Side-chain recognition at a nanobody interface with a DUF1476 protein

The target was a DUF1476 domain-containing protein, or possibly one domain of it.

Target sequence: MAGRAIDGRCPDVSGACGAVLSEMTTFDDREKAFEAKFVLDQEQEFKAIARRNRMLGLWAAEKMGLSSESADQYAAAVVRADFEQPGDEDVFRKVAGDFKASGLSVSEGEIRSKIDELASIAREGIRAGE

The binder was a 122-residue nanobody, numbered sequentially rather than by an antibody scheme.

Starting sequence: QVQLVESGGGSAQPGGSLRLSCAVSGSISSIDVMGWFRQAPGKQRELVARISRDGRVKNYADSVKGRFTISRDNGWNTVYLQSNSLKPEDSAVYYCNVLRYNPETSTFEAYWGQGTQVTVSS

The predicted pose of the binder on its target:
């Protein structure tokens, strides 16, 4: 059912859309949006992912009962876990494995739900300039 | 390094109580979590109870909730398991366990006691 090859209108970026009305030009809109948004959104997205992973690590450390010092170090390790393989599965596997090693039964669903929750919080924080 | 000395095991009748103790010595400043696991013949080792070093986080297996209480001595690194309302199904070797987080390897290190037998008459 995917009848659409194009995603949307040119954002109201200054000047970029002035000549594009005749283009129908859905791909031009997307290219410009991607370039400007891509530069800003990619940097912001990277920071948001790192912040999410730090918050996830702190949440997991609290559940495991780690001291404040160990909690900070653990959170840093969760942030680094993405580095070894792409995607969120590395951080999920690290946290899930560490819960199991610590003797806790925390469901995959709870962990994935927390990742999603913290992703939203982290993105909001980055966009608010934190 | 970390040494664990368990005590308090033995025999009990159904409905009885035992108090297990585990004295932890050595590099104590590295300890994050203390706890008890048990293993019955033919079964895998399972968590019974765990407590964070500062005492604020406690976790219990569903099979022992309401019957077992984990605690620790604030003055010594001793962890206790007060095991009430014992059942024959609680018969197992109980192992004291200590976990520490190693930030250099980003892993947990586990230390185990030698185990103490708990036997509840059927």
């Amino acid at each position: 059912m995917a009848g659409r090859a194009i995603d949307g209108r040119c954002p109201d970026v200054s000047g970029a859309c002035g000549a594009v009305l005749s283009e129908m030009t859905t791909f031009d809109d997307r290219e410009k949006a991607f370039e400007a948004k891509f530069v800003l959104d990619q940097e912001q997205e990277f920071k948001a992912i790192a912040r999410r992973n730090r918050m996830l690590g702190l949440w997991a450390a609290e559940k495991m009962g780690l001291s404040s010092e160990s909690a900070d170090q653990y959170a840093a390790a969760v942030v680094r876990a993405d580095f070894e393989q792409p995607g969120d599965e590395d951080v999920f596997r690290k946290v899930a494995g560490d819960f199991k090693a610590s003797g806790l039964s925390v469901s995959e669903g709870e962990i994935r739900s927390k990742i999603d929750e913290l992703a939203s919080i982290a993105r909001e924080g980055i966009r608010a300039g934190e | 390094q970390v040494q664990l000395v368990e005590s308090g095991g033995g025999s009990a009748q159904p409905g009885g109580s035992l108090r297990l103790s585990c004295a932890v010595s050595g590099s104590i400043s590295s300890i994050d979590v203390m706890g008890w696991f048990r293993q019955a013949p033919g079964k895998q080792r399972e968590l019974v109870a765990r407590i964070s070093r500062d005492g604020r986080v406690k976790n219990y297996a569903d099979s022992v909730k309401g019957r077992f209480t984990i605690s620790r001595d604030n003055g010594w690194n001793t962890v206790y398991l007060q095991s009430n309302s014992l059942k024959p199904e609680d018969s197992a070797v109980y192992y004291c366990n200590v976990l520490r987080y190693n930030p250099e390897t980003s892993t947990f290190e586990a230390y185990w006691g030698q185990g103490t037998q708990v036997t509840v008459s059927s």

The site on the target comprised helical residues, including Met64, Ser70, Gln73, Tyr74, Asp98, Ala101 and Ser102, and two loop segments, Gly65–Ser67 and Gly103–Leu104. All structures and binding effects described here were predicted computationally, not measured. Each mutant was compared with the template, the best design up to that point.

1. N59Y, in CDR2, improved the modelled interface. Asn59 had packed against target Leu104, whereas the tyrosine found no consistent partner, so the benefit may have been indirect. Binder Ser52 and Asp54 gained hydrogen bonds to target Ser67, although binder Arg56 lost its salt bridge to target Glu62. This mutant became the template.

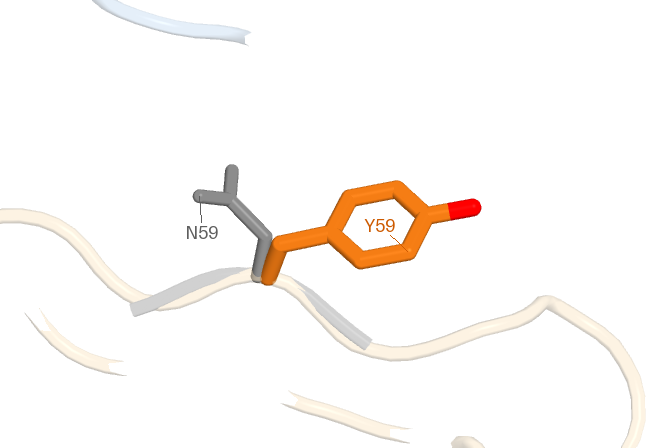
N59Y is shown superposed, without nearby target residues, in the close-up colours: old side chain gray, new orange, and target blue wherever drawn. Throughout, dashed lines are the polar contacts of just the one model drawn; some don't hold up in repeat predictions, and the text doesn't count them.

2. With S106G, in CDR3, the modelled interface deteriorated sharply. Ser106 had hydrogen-bonded to target Lys94 through both backbone and side chain; glycine kept only the backbone bond. Two CDR2 contacts with target Ser67 also disappeared. Losing the hydroxyl and making the loop more flexible may both have contributed.

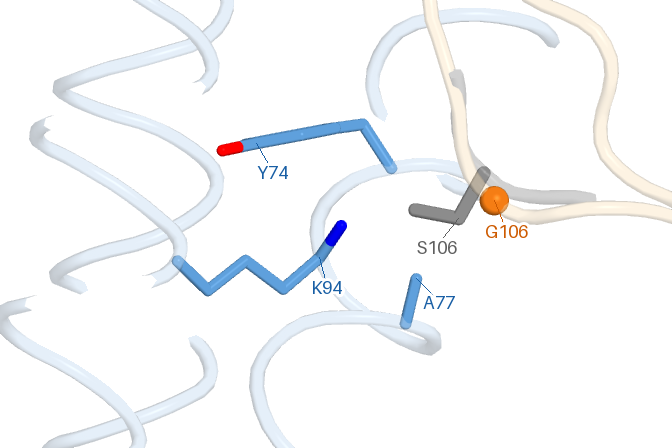
S106G is shown with target Tyr74, Ala77 and Lys94.

3. The CDR2 substitution D54E was expected to reduce affinity. Asp54 had hydrogen-bonded to target Ser67 and Ser68, but glutamate only grazed Ser67. The charge was unchanged, which pointed to side-chain length as the difficulty. A new salt bridge from binder Lys58 to target Glu62 did not compensate.

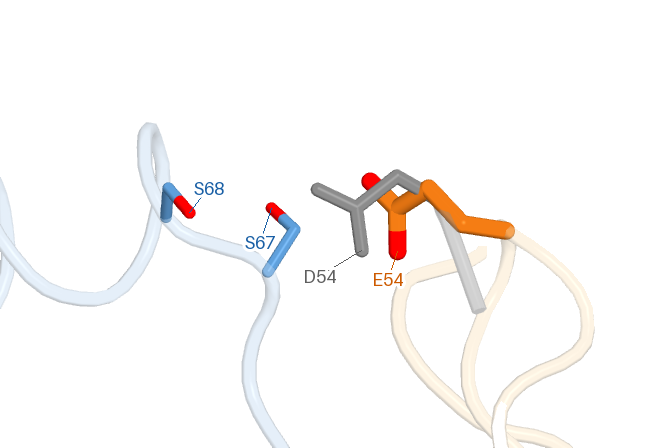
D54E is shown with target Ser67 and Ser68.

4. D54T was expected to reduce affinity greatly, and no reliable binding mode emerged. Threonine is polar, but neutral and branched, and probably could not reproduce the aspartate's bonds to the two target serines. Both the reach and the carboxylate of Asp54 thus appeared to matter.

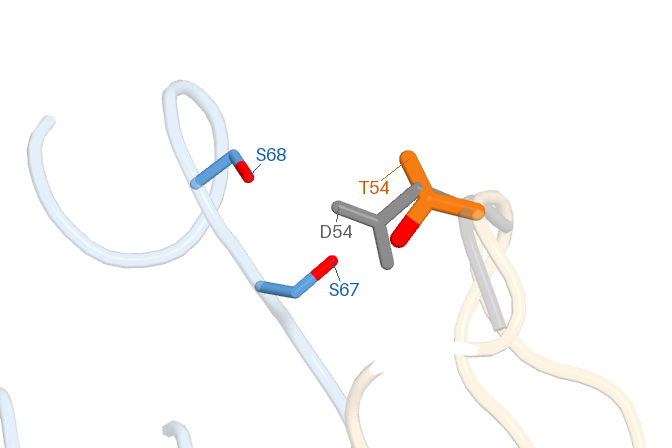
D54T is shown on the template's pose with target Ser67 and Ser68.

5. The modelled interface improved with A110N, in CDR3. Alanine had scarcely reached target Ala101, whereas asparagine hydrogen-bonded to its backbone. This bond apparently outweighed the loss of two others, from binder Ser52 to target Ser67 and from the binder's Ser106 backbone to target Lys94. Asn110 joined Tyr59 in the template.

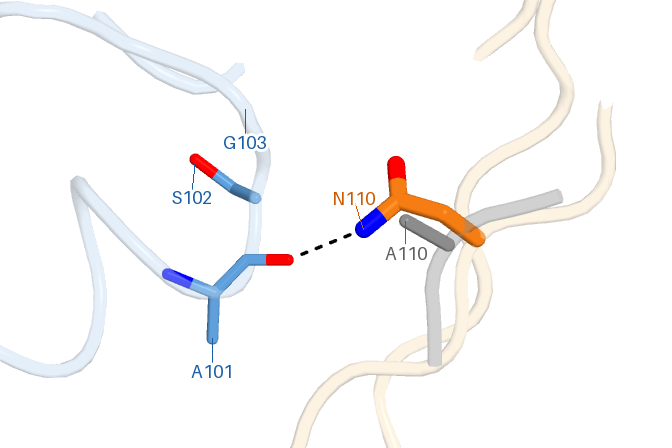
A110N is shown with target Ala101, Ser102 and Gly103.

6. V33F, in CDR1, caused a severe deterioration of the modelled interface. Val33 had rested against target Gly65 and Leu66, and with phenylalanine the complex could not be placed with confidence. Packing against glycine brings a side chain close to the main chain, which probably left no room for a ring.

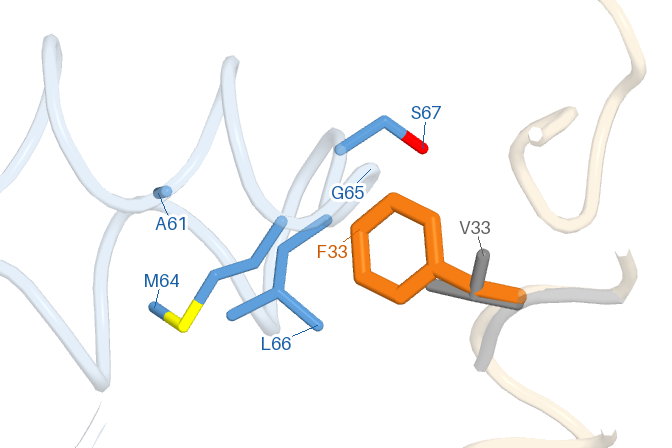
V33F is shown on the template's pose with target Met64, Gly65, Leu66 and Ser67.

7. A large reduction in affinity was also expected for V33I, which gave no dependable pose. Isoleucine retains the branching and hydrophobicity of valine and adds just one carbon. The fit against the target's Gly65–Leu66 loop therefore seemed tightly limited by size.

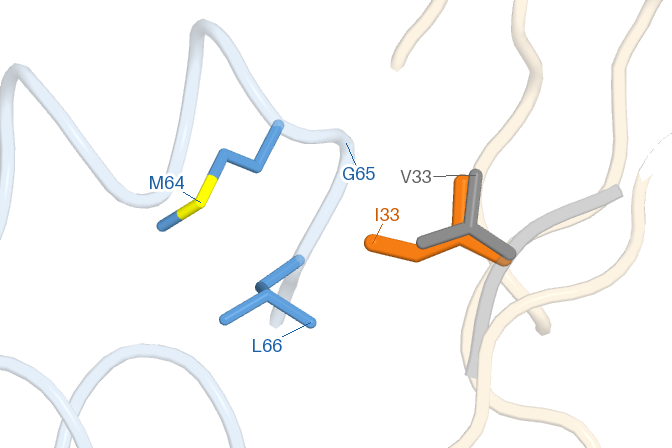
V33I is shown on the template's pose with target Met64, Gly65 and Leu66.

8. Y101L, in CDR3, made the modelled interface deteriorate markedly. Binder Tyr101 had covered target Leu66, Gln73 and Tyr74; leucine reached only the latter two. Nearby, binder Pro103 lost contact with target Gln73. The broad ring probably spanned the target's loop and helix in a way that leucine could not.

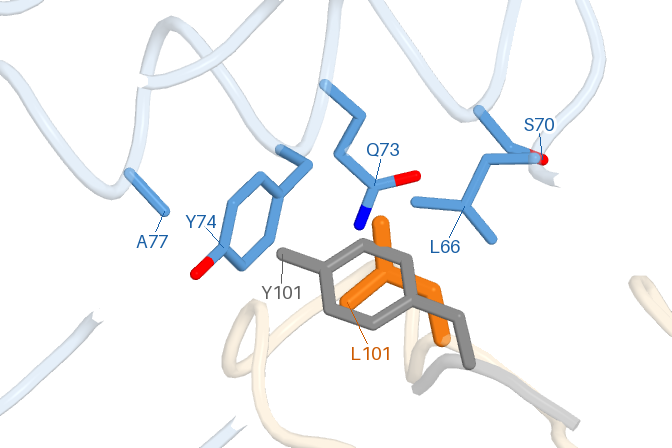
Y101L is shown with target Leu66, Gln73 and Tyr74.

9. The CDR3 substitution L99F was expected to enhance affinity. Leucine had touched only target Ser102, while phenylalanine also packed against Met64, Leu66 and Ala101, apparently filling a largely nonpolar patch. Binder Asp32 gained hydrogen bonds to target Ser67 as Asp54 lost its own, and framework Leu47 met target Gly103. Phe99 was carried into the template.

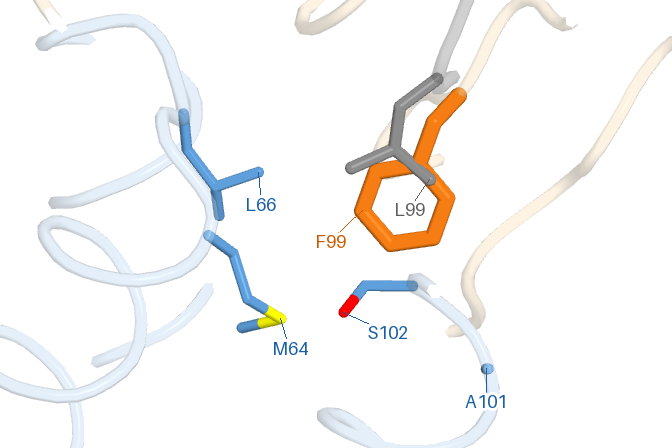
L99F is shown with target Met64, Leu66, Ala101 and Ser102.

10. On introducing D32F into CDR1, the modelled interface deteriorated drastically. Asp32 had packed against target Leu66 and hydrogen-bonded to Ser70 and to both the backbone and side chain of Ser67. A phenyl ring can form none of these bonds, which may explain why the mutant had no well-defined pose.

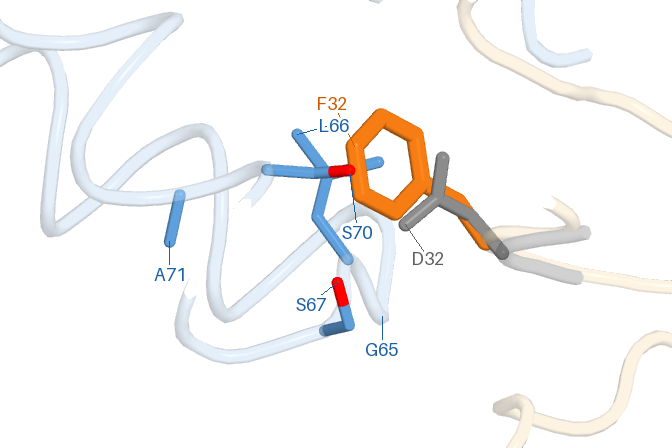
D32F is shown on the template's pose with target Leu66, Ser67 and Ser70.

11. F99M was expected to reduce affinity. Of the ring's partners on the target, methionine kept only Ser102, like the original leucine. The bonds from binder Asp32 to target Ser67 and the contact of binder Leu47 with target Gly103 also vanished. Hydrophobicity alone seemed insufficient without the ring's breadth.

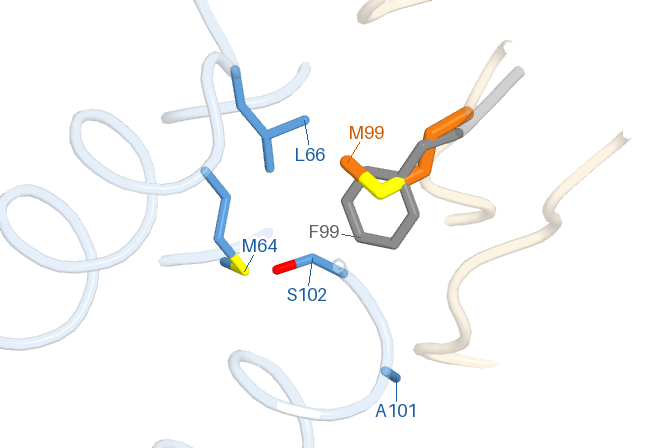
F99M is shown with target Met64, Leu66, Ala101 and Ser102.

12. D32N led to a steep deterioration of the modelled interface. Asparagine still contacted target Leu66 and Ser70 but lost its bonds to Ser67, and binder Leu47, Arg50 and Ser52 each shed a packing contact. Since the two side chains are nearly identical in size, the charged carboxylate, a stronger hydrogen-bond acceptor, was probably what counted.

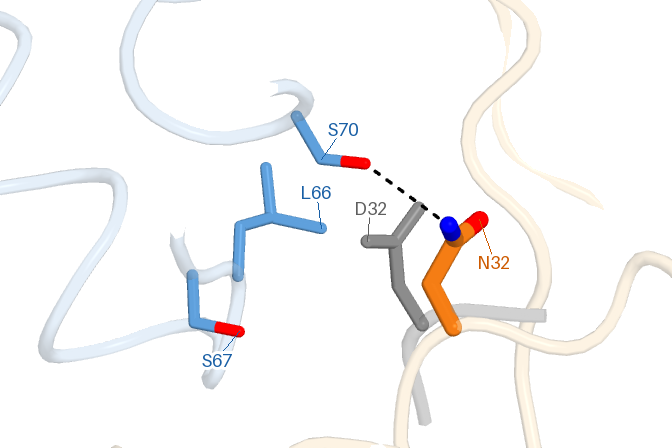
D32N is shown with target Leu66, Ser67 and Ser70.

13. For N110S, affinity was expected to fall substantially. Serine made no persistent contact, presumably being too short to reach the backbone of target Ala101 as asparagine had. The effect spread across the interface, with binder Asp32 releasing target Ser67 and binder Leu47 leaving target Gly103.

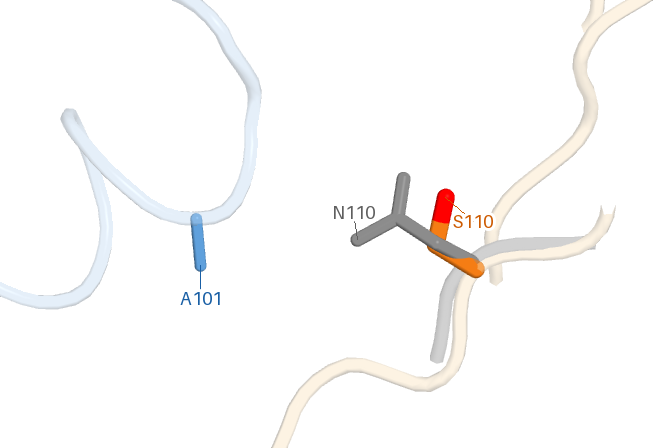
N110S is shown with target Ala101.

14. The modelled interface deteriorated strongly with F108P, in CDR3. Phe108 had lain against target Met64, Leu66, Tyr74 and Asp98; proline touched only Asp98 and Ala101. It thus gave up the large hydrophobic partners, and its constrained backbone may also have reshaped the loop.

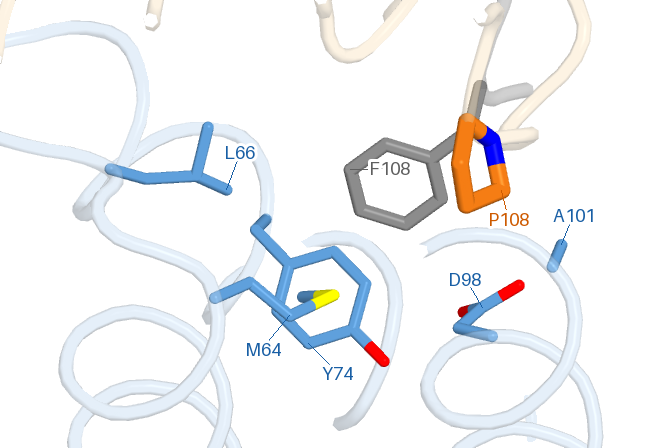
F108P is shown with target Met64, Leu66, Tyr74, Asp98 and Ala101.

15. N110L was expected to reduce affinity considerably. Leucine, similar in size to asparagine, packed against target Ala101 but could not hydrogen-bond to its backbone, and binder Leu47 lost contact with target Gly103 and Leu104. Taken with alanine and serine, this suggested that the position needed both length and a polar tip.

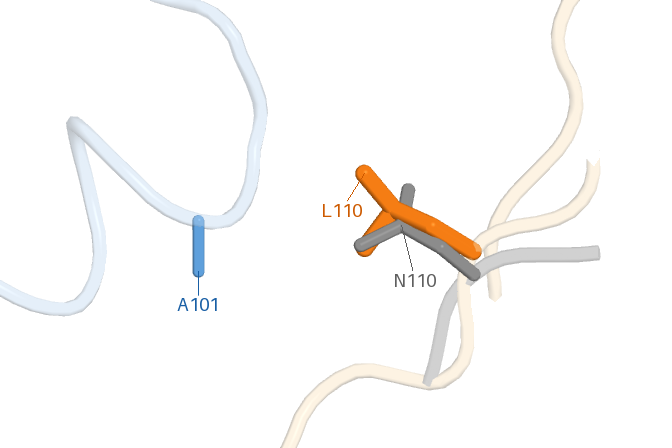
N110L is shown with target Ala101.

16. F108W brought a pronounced deterioration of the modelled interface, leaving no trustworthy pose. The larger indole probably did not fit the space that phenylalanine had occupied among target Met64, Leu66, Tyr74 and Asp98. With proline covering too little, a single aromatic ring appeared the best match.

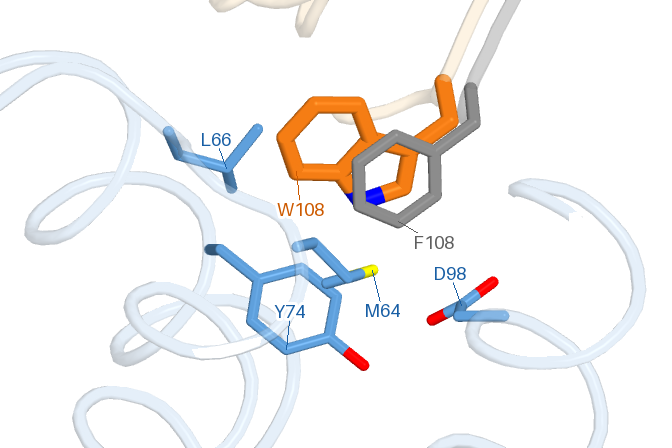
F108W is shown on the template's pose with target Met64, Leu66, Tyr74 and Asp98.

17. Affinity was expected to decrease with F99D. The binder adopted a different pose, in which aspartate lay against target Lys100 instead of the Met64, Leu66, Ala101 and Ser102 patch. The cost of burying a charge on that mostly nonpolar surface may have driven the shift.

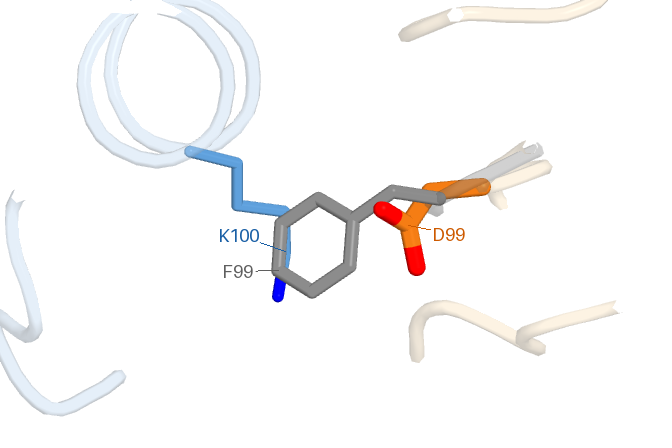
F99D is shown with target Lys100, the template being superposed on the mutant's pose.

18. With N102I, in CDR3, the modelled interface deteriorated greatly. Neither side chain touched the target consistently, so direct contacts did not explain the result. Binder Asp32 again lost target Ser67, and binder Leu47 lost target Gly103, perhaps because the branched residue altered the shape of CDR3.

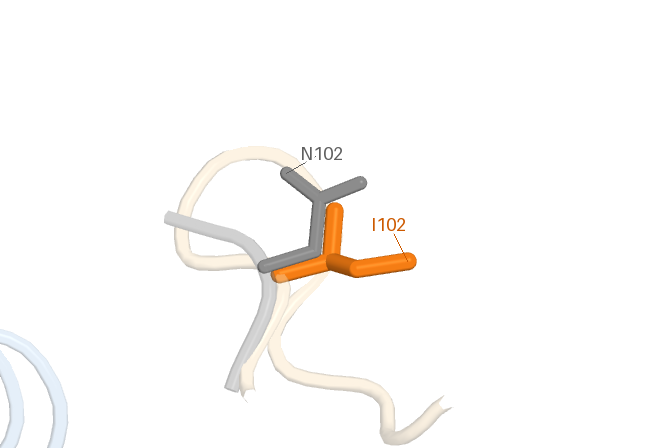
N102I is shown, with no target residue near enough to be drawn.

The best design combined N59Y, L99F and A110N. Its modelled interface was greatly improved over the start and was predicted with confidence; in this complex, binder Tyr59 did pack against target Leu104.

Final sequence: QVQLVESGGGSAQPGGSLRLSCAVSGSISSIDVMGWFRQAPGKQRELVARISRDGRVKYYADSVKGRFTISRDNGWNTVYLQSNSLKPEDSAVYYCNVFRYNPETSTFENYWGQGTQVTVSS

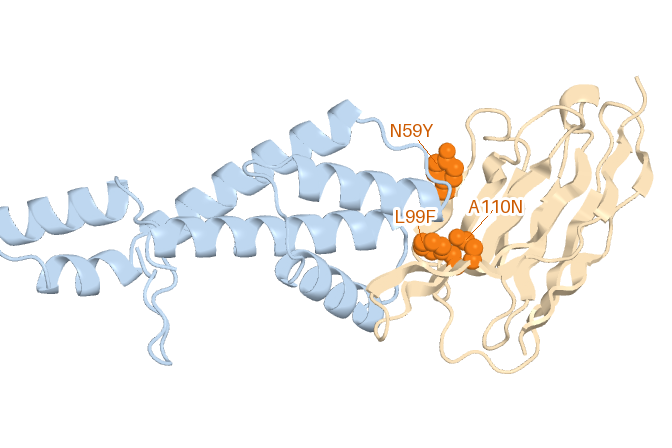
The final complex is shown with the target pale blue, the binder pale orange and the substituted side chains as orange spheres.

Overall, the predictions favored aromatic CDR3 side chains over the target's nonpolar surface: binder Phe99 and Phe108 against Met64 and Leu66, and binder Tyr101 against Gln73 and Tyr74. Around these they favored polar groups of exact reach, namely the binder's Asp32 carboxylate at target Ser67 and Ser70 and its Asn110 amide at the target's Ala101 backbone. Compact binder Val33 suited target Gly65, while binder Phe37, Leu47, Arg50 and Tyr59 covered the target's Gly103–Leu104 loop.

The predictions disfavored enlarging binder residues 33 or 108, replacing the rings at 99, 101 or 108 with nonaromatic side chains, neutralizing Asp32, and making residue 110 shorter or nonpolar. They also favored retaining binder Asp54, Asn102 and Ser106, although none made a steady target contact in the final complex.